The target is a bacterial Hpt domain-containing protein.

Target sequence: MDLKELGENLGLELDEFVEIVKLFVSTADSDIEKIKNAIWKKDAESASEAAHSLKGSAGNLGFMEMSDIALNAEKNASDNNLTGFEDVTKILTEKLNEVKSLLQKL

Starting nanobody (VHH), numbered sequentially along the chain: QVQLQESGGGLVQPGGSLRLSCAASGSLSDHTAVGWYRQVPGKERELVATITSDNDVSFADSARGRFTISRGNAKNTVYLQMNNLKPEDTAVYYCWSFDLGSPAGRTWGQGTQVTVSS

Structure prediction before any mutation:
Amino acid sequence: MDLKELGENLGLELDEFVEIVKLFVSTADSDIEKIKNAIWKKDAESASEAAHSLKGSAGNLGFMEMSDIALNAEKNASDNNLTGFEDVTKILTEKLNEVKSLLQKL
Amino acid sequence: QVQLQESGGGLVQPGGSLRLSCAASGSLSDHTAVGWYRQVPGKERELVATITSDNDVSFADSARGRFTISRGNAKNTVYLQMNNLKPEDTAVYYCWSFDLGSPAGRTWGQGTQVTVSS
Repeated sequence: MDLKELGENLGLELDEFVEIVKLFVSTADSDIEKIKNAIWKKDAESASEAAHSLKGSAGNLGFMEMSDIALNAEKNASDNNLTGFEDVTKILTEKLNEVKSLLQKL
Repeated sequence: QVQLQESGGGLVQPGGSLRLSCAASGSLSDHTAVGWYRQVPGKERELVATITSDNDVSFADSARGRFTISRGNAKNTVYLQMNNLKPEDTAVYYCWSFDLGSPAGRTWGQGTQVTVSS
């Protein structure tokens, strides 16, 4: 994963893209927490909304693995199916930590 | 799709101050970064400052300590306060925004001229 290359795909210089990725990390952390809370409350609608948000933001920046995981989570939550969502949030957190690590090397 | 309108540019003497405004046509989402570029004719644009919806700010080295960036009370306006202006700050200043939830990505304004001259 190369932040310079991802930024170039959006017409952004690296310093511009880094600021947008910082915002993504903050909003993705919030979306993952919303999914965790939705699991606890058994609230599939809230899980679907948070997954939809994460899918969109990750996809728009080119974080396609996270976007694909979030898309599947959104579909399952829309069907009122939260089976396996604790593992989904764990995987999403790991992917997000990889992004955070890339920011720290800058 | 949000449209951006810059204002507040003008002619100012060295050491003077200007406040630029960037007005969005609608409310900016909680997933938005807003910033300012400037461009001197014949040169590539330079990122000057950014502010995110969670109020994280960043500045280019050339602006640090002299400029501040802030959001207005309504979620549709961002300000760039420029103090101790120098002739090398002369440029067209463009507001831009990036909404994480938008597939269109970044939006730019039309620009406002800042001229620092005796």

All structures and effects on binding described here come from computer modelling, not from measurement.

The first trial makes the change S58Q in the binder's CDR2, where Ser58 only grazes the target's Glu19. The predicted effect is that binding gets much weaker, and the starting design remains the baseline. The variant cannot be placed on the target with confidence, so its contacts are unknown. Glutamine may be too long for the space beside Glu19.

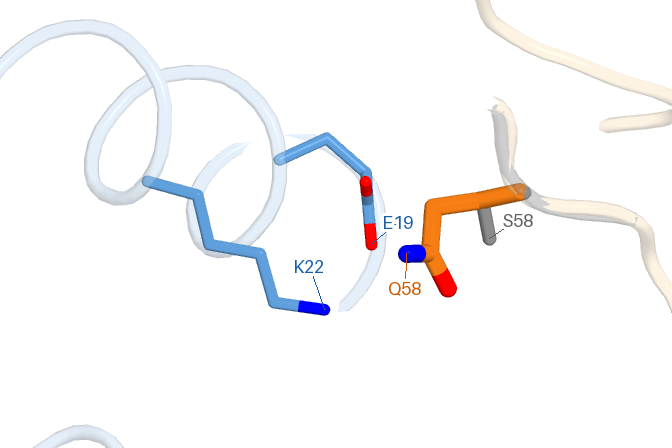
S58Q laid onto the earlier pose near target Glu19 and Lys22, with the old side chain gray, the new one orange and target residues blue. The close-ups each come from a single predicted structure, whose polar contacts are dashed; the discussion ignores those that don't recur across predictions.

The next trial, G101R, changes a CDR3 glycine that lightly touches the target's Asn60. Per the model, it probably boosts affinity, and the variant becomes the baseline. Arg101 brushes target His52 and Ser53 as well as Asn60. Its long, polar side chain may suit this polar patch, although such light contacts explain the gain only in part.

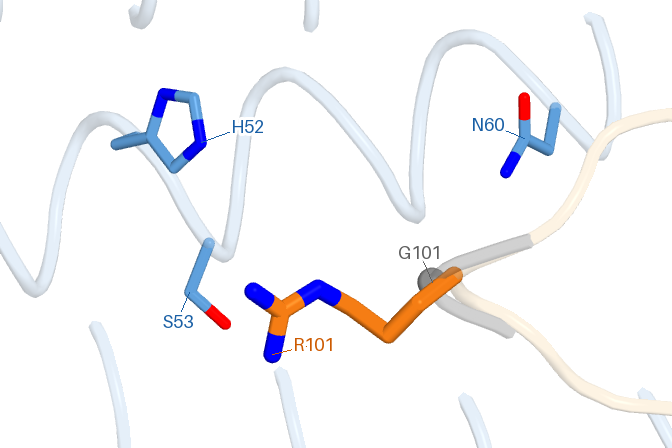
G101R with target His52, Ser53 and Asn60.

R101L then replaces that arginine, and its loose contacts with His52, Ser53 and Asn60, with a hydrophobic residue. The leucine form is predicted to perform worse than the baseline, so arginine stays. Leu101 packs against the target's Ser57 instead. The site seems to prefer reach and hydrogen-bonding ability to nonpolar packing.

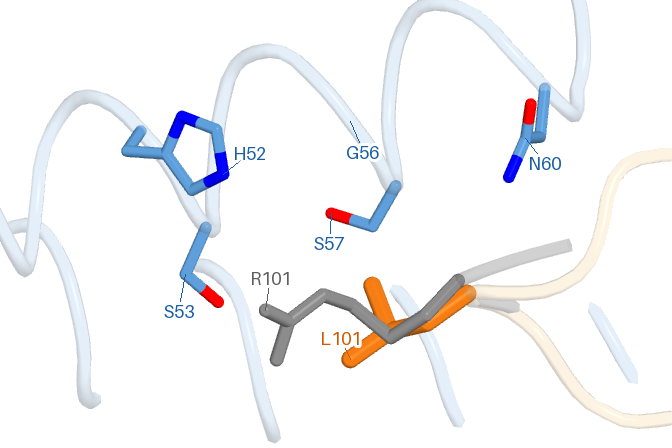
R101L with target His52, Ser53, Gly56, Ser57 and Asn60.

S58T adds a methyl group to the serine at the edge of the target's Glu19. In the model it appears to impair binding, and it is dropped. Thr58 both packs against Glu19 and hydrogen-bonds to it, while the binder's Arg101 gains a hydrogen bond to target Ser53. These added contacts do not explain the loss, though a branched side chain may fit poorly here.

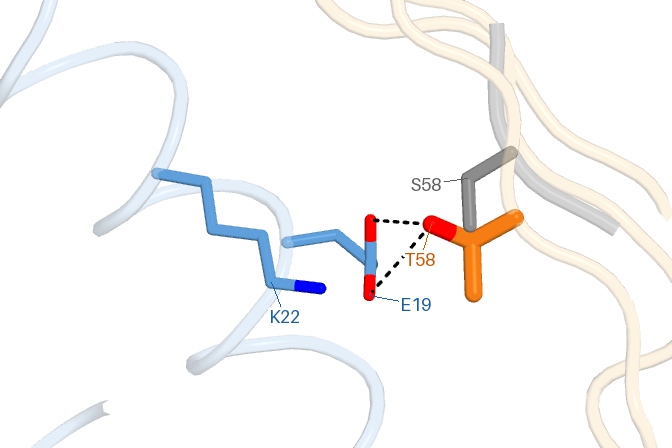
S58T with target Glu19 and Lys22.

In CDR1, T32W puts a large aromatic in place of a threonine that skims the target's Leu23. The predicted effect is weaker binding, and Thr32 is retained. Tryptophan makes no more of Leu23 than threonine did. The binder's His31 and Leu100 gain contacts with target Thr27, and Arg101 with Ser53, but its Thr52 leaves Leu23 and its Asp54 loses a hydrogen bond to Ser26. The extra bulk may shift the binder at the expense of CDR2.

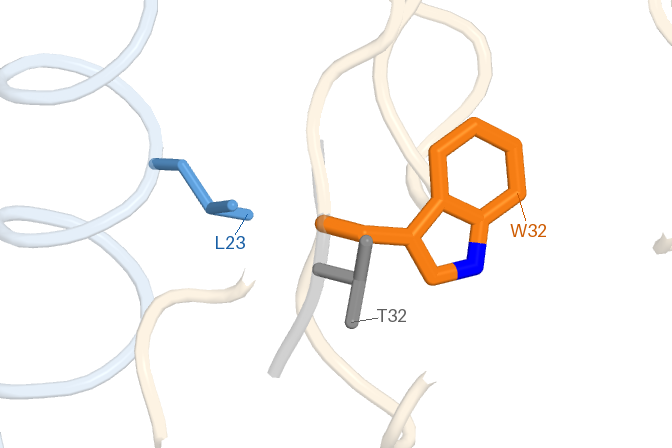
T32W with target Leu23.

A33L enlarges the neighbouring alanine, which also makes only marginal contact with the target's Leu23. Per the model, affinity probably rises, and the change joins G101R in the baseline. Leu33 packs against target Glu19 and Ile20, and the binder's Leu100 now reaches Thr27. Leucine plausibly fills space along the target helix that alanine leaves empty.

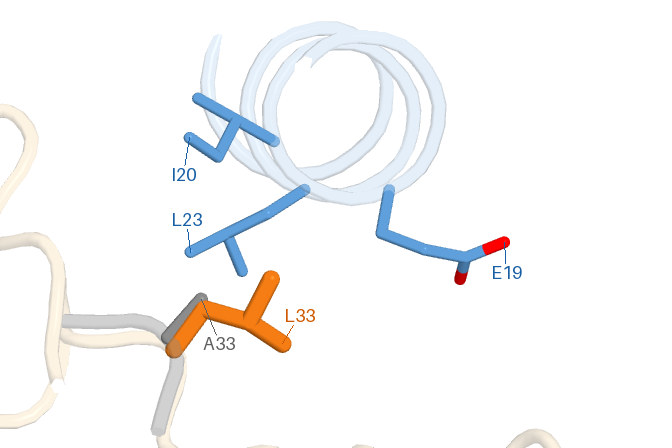
A33L with target Glu19, Ile20 and Leu23.

V57T gives a hydroxyl to a CDR2 residue that has no stable contact with the target. The threonine form is predicted to perform on a par with the baseline, which keeps its valine. Thr57 makes no lasting contact either, so polarity here probably matters little to the interface.

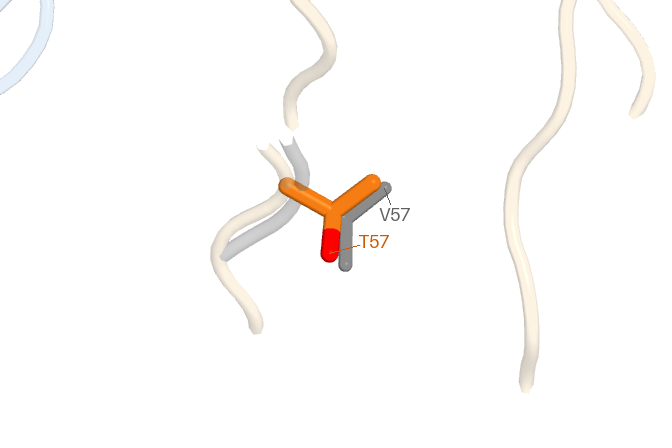
V57T, with no target residue near enough to be drawn.

L100E introduces a charge in CDR3, where Leu100 packs against the target's Leu23, Phe24, Thr27 and Leu61 and hydrogen-bonds to Asn60 through its backbone. The change appears to impair modelled binding severely and is discarded. Glu100 keeps the backbone bond but packs only against target Ser57, and a new hydrogen bond from the binder's Tyr37 to Glu16 does not compensate. A carboxylate is costly to bury, which probably keeps it out of this largely hydrophobic site.

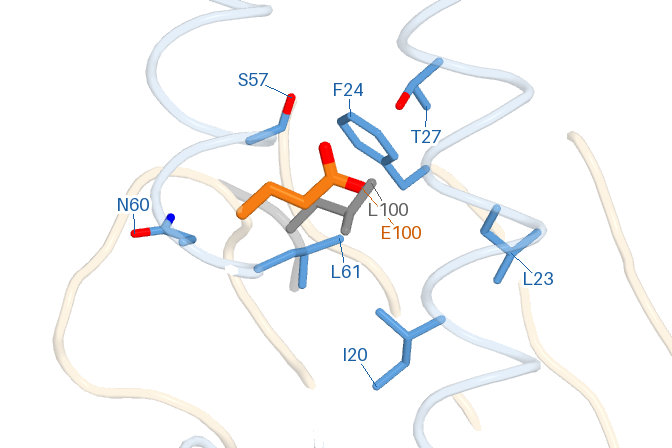
L100E with target Ile20, Leu23, Phe24, Thr27, Ser57, Asn60 and Leu61.

At the base of CDR3, W96L shrinks a tryptophan that rests against the target's Ile20. The computed effect is much weaker binding, so Trp96 stays. Leu96 has no consistent contact with the target. It is apparently too short to reach Ile20, and the lost ring may also have supported the loop.

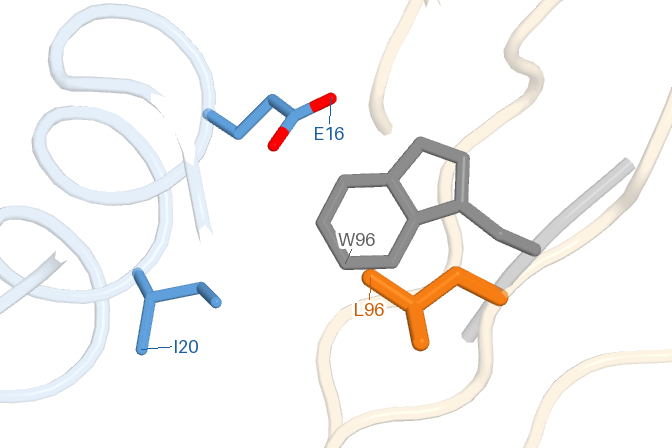
W96L with target Glu16 and Ile20.

F98L removes the CDR3 ring that packs among the target's Leu12, Ile20 and Leu61. Per the model, it probably lowers affinity sharply, and the baseline stands. No reliable binding pose emerges, so new contacts cannot be assigned. Since leucine is also hydrophobic, the size and flat shape of phenylalanine seem to be what matters.

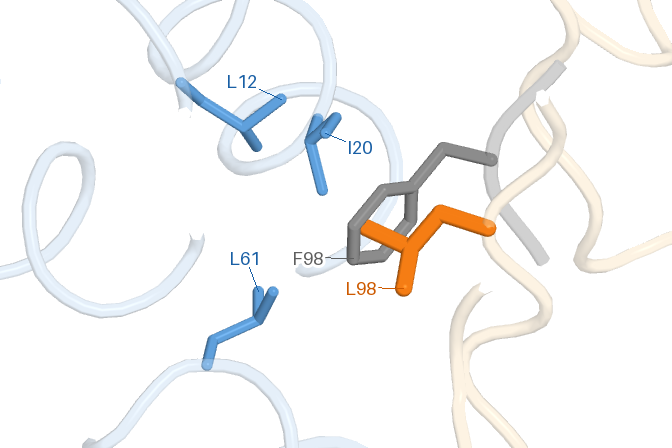
F98L with target Leu12, Ile20 and Leu61.

T50R places a positive charge in CDR2, where Thr50 lies against the target's Glu19. The arginine form is predicted to perform far worse than the baseline and is set aside. The model finds no dependable arrangement for this complex. Although arginine could in principle pair with Glu19, it may be too bulky for the site, and the target's nearby Lys22 could repel it.

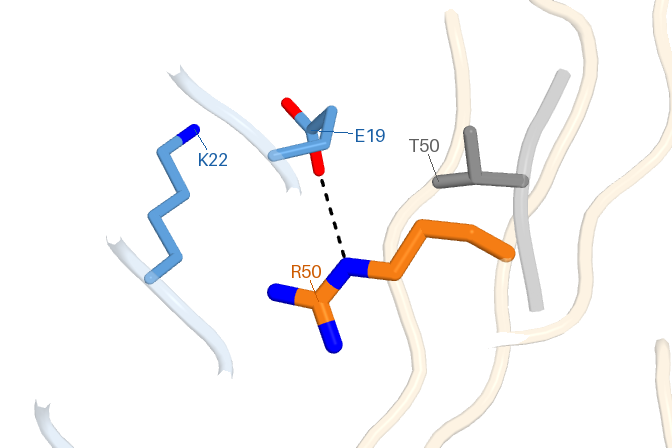
T50R with target Glu19 and Lys22.

H31Y exchanges one ring for another in CDR1, where His31 packs against the target's Thr27. It appears to improve binding in the model and is carried into the baseline. Tyr31 keeps Thr27, adds packing with target Asp31 and Ser53, and hydrogen-bonds to Asp31. The binder's Leu100 also gains target Ser57, while Arg101 packs against Ser53 and forms a backbone hydrogen bond with Asn60. The longer, hydroxyl-tipped ring seems to bridge the target's helices and help seat CDR3.

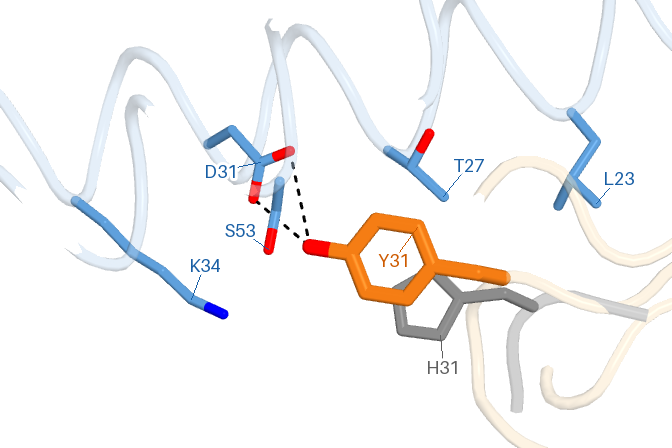
H31Y with target Leu23, Thr27, Asp31, Lys34 and Ser53.

S58V returns to Ser58, which in the current baseline hydrogen-bonds to the target's Glu19. The expected effect is that binding gets much weaker, and serine is kept. Val58 packs against Glu19 but cannot form that bond. The binder's Tyr37 gains contacts with target Glu16, while its framework residues Arg45 and Leu47 lose packing along Asp15 and Glu16. Given that glutamine and threonine also fare worse in the model, the position probably needs both a hydroxyl and very little bulk.

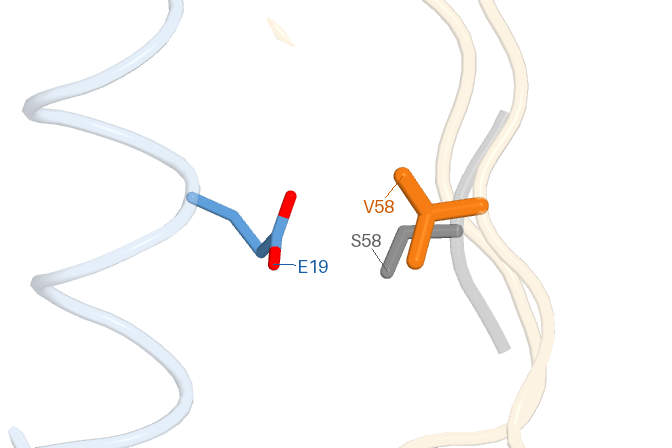
S58V with target Glu19.

Y31V substitutes a small branched residue for the tyrosine that spans the target's Thr27, Asp31 and Ser53. Per the model, it probably lowers affinity, so Tyr31 remains. Val31 merely brushes target Leu23 and Thr27, and the Asp31 hydrogen bond is gone. The binder's Thr52, Leu100 and Arg101 also lose some packing, consistent with the ring steadying the surrounding interface.

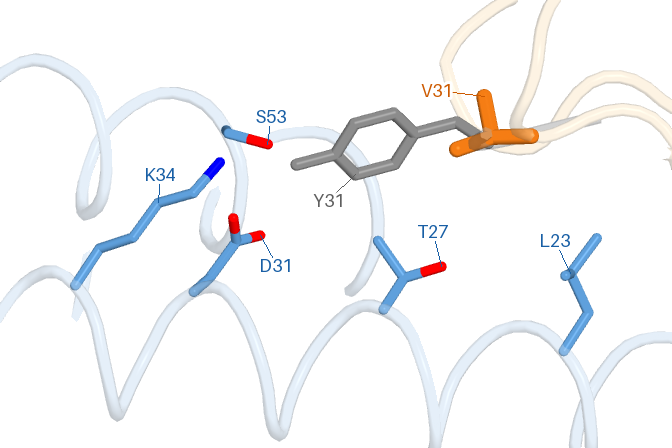
Y31V with target Leu23, Thr27, Asp31, Lys34 and Ser53.

R106A truncates a CDR3 arginine that forms a salt bridge with the target's Glu16, hydrogen-bonds to the Gly11 backbone and packs against Leu12. The alanine form is predicted to perform about as well as the baseline, which is left unchanged. Ala106 has no persistent target contact, and the binder's Arg45 and Leu47 lose some packing too. The contacts alone do not explain this tolerance, but Arg45 also pairs with Glu16 and Gly11 and may make Arg106 redundant.

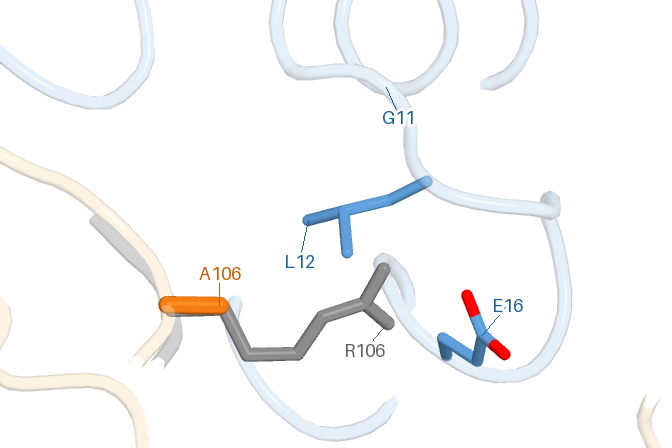
R106A with target Gly11, Leu12 and Glu16.

F98I tries a branched aliphatic residue where Phe98 meets the target's Leu12, Ile20 and Leu61. It appears to impair computed binding greatly and is not adopted. Ile98 holds on to Ile20 alone, while the binder's Arg45, Leu47 and Leu100 lose contacts with target Gly11, Asp15 and Thr27, respectively. As with leucine, the smaller side chain probably underfills a pocket that positions the whole binder.

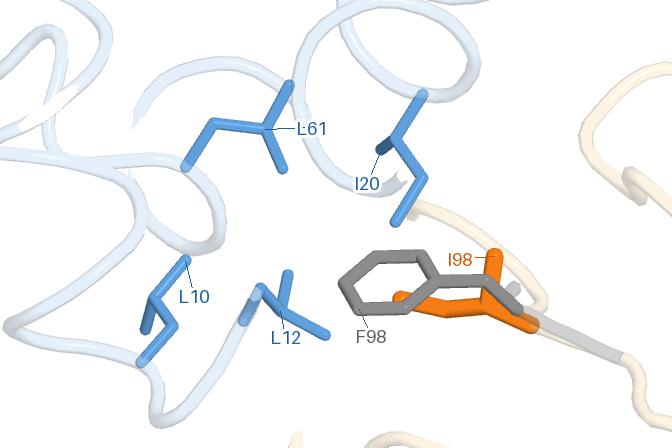
F98I with target Leu10, Leu12, Ile20 and Leu61.

L33I swaps the CDR1 leucine lying against the target's Glu19 and Ile20 for its isomer. The predicted effect is that binding gets neither stronger nor weaker, and Leu33 stays. Ile33 keeps Glu19 and trades Ile20 for Leu23, suggesting that hydrophobic bulk matters more here than exact shape.

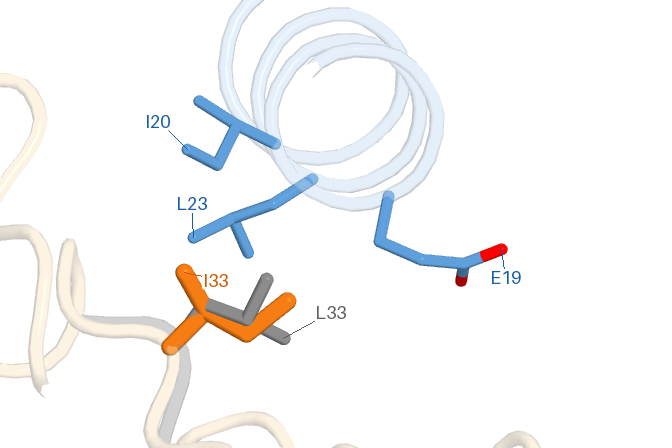
L33I with target Glu19, Ile20 and Leu23.

The best design overall carries H31Y, A33L and G101R. It has a confidently modelled interface and is predicted to bind far better than the starting nanobody.

Final sequence: QVQLQESGGGLVQPGGSLRLSCAASGSLSDYTLVGWYRQVPGKERELVATITSDNDVSFADSARGRFTISRGNAKNTVYLQMNNLKPEDTAVYYCWSFDLRSPAGRTWGQGTQVTVSS

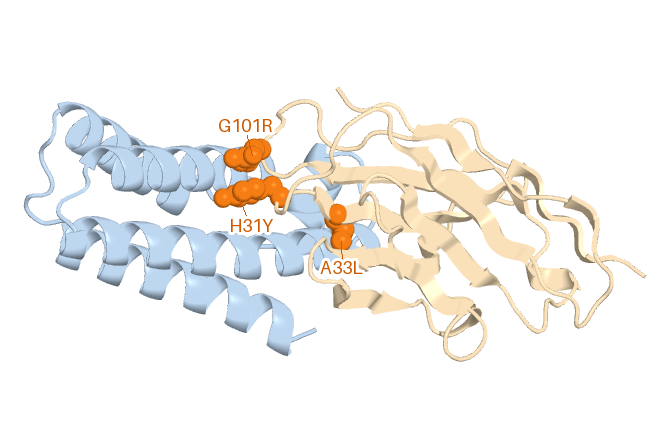
The final complex, with the target pale blue, the binder pale orange and the side chains that differ from the start shown as orange spheres.

For this target, the predictions favor a hydrophobic CDR3 core of Trp96, Phe98 and Leu100, covering the target's Leu12, Ile20, Leu23, Phe24 and Leu61. Around it, they favor leucine or isoleucine at binder position 33, tyrosine at 31 to reach target Asp31 and Ser53, and arginine at 101 beside target Ser53 and Asn60. Facing the target's Glu19, they favor the small hydroxyl residues Thr50 and Ser58. Binder positions 57 and 106 tolerate the changes tried. The changes to avoid are smaller side chains at 96 or 98, a negative charge at 100, valine at 31, leucine at 101, and added bulk at 32, 50 or 58.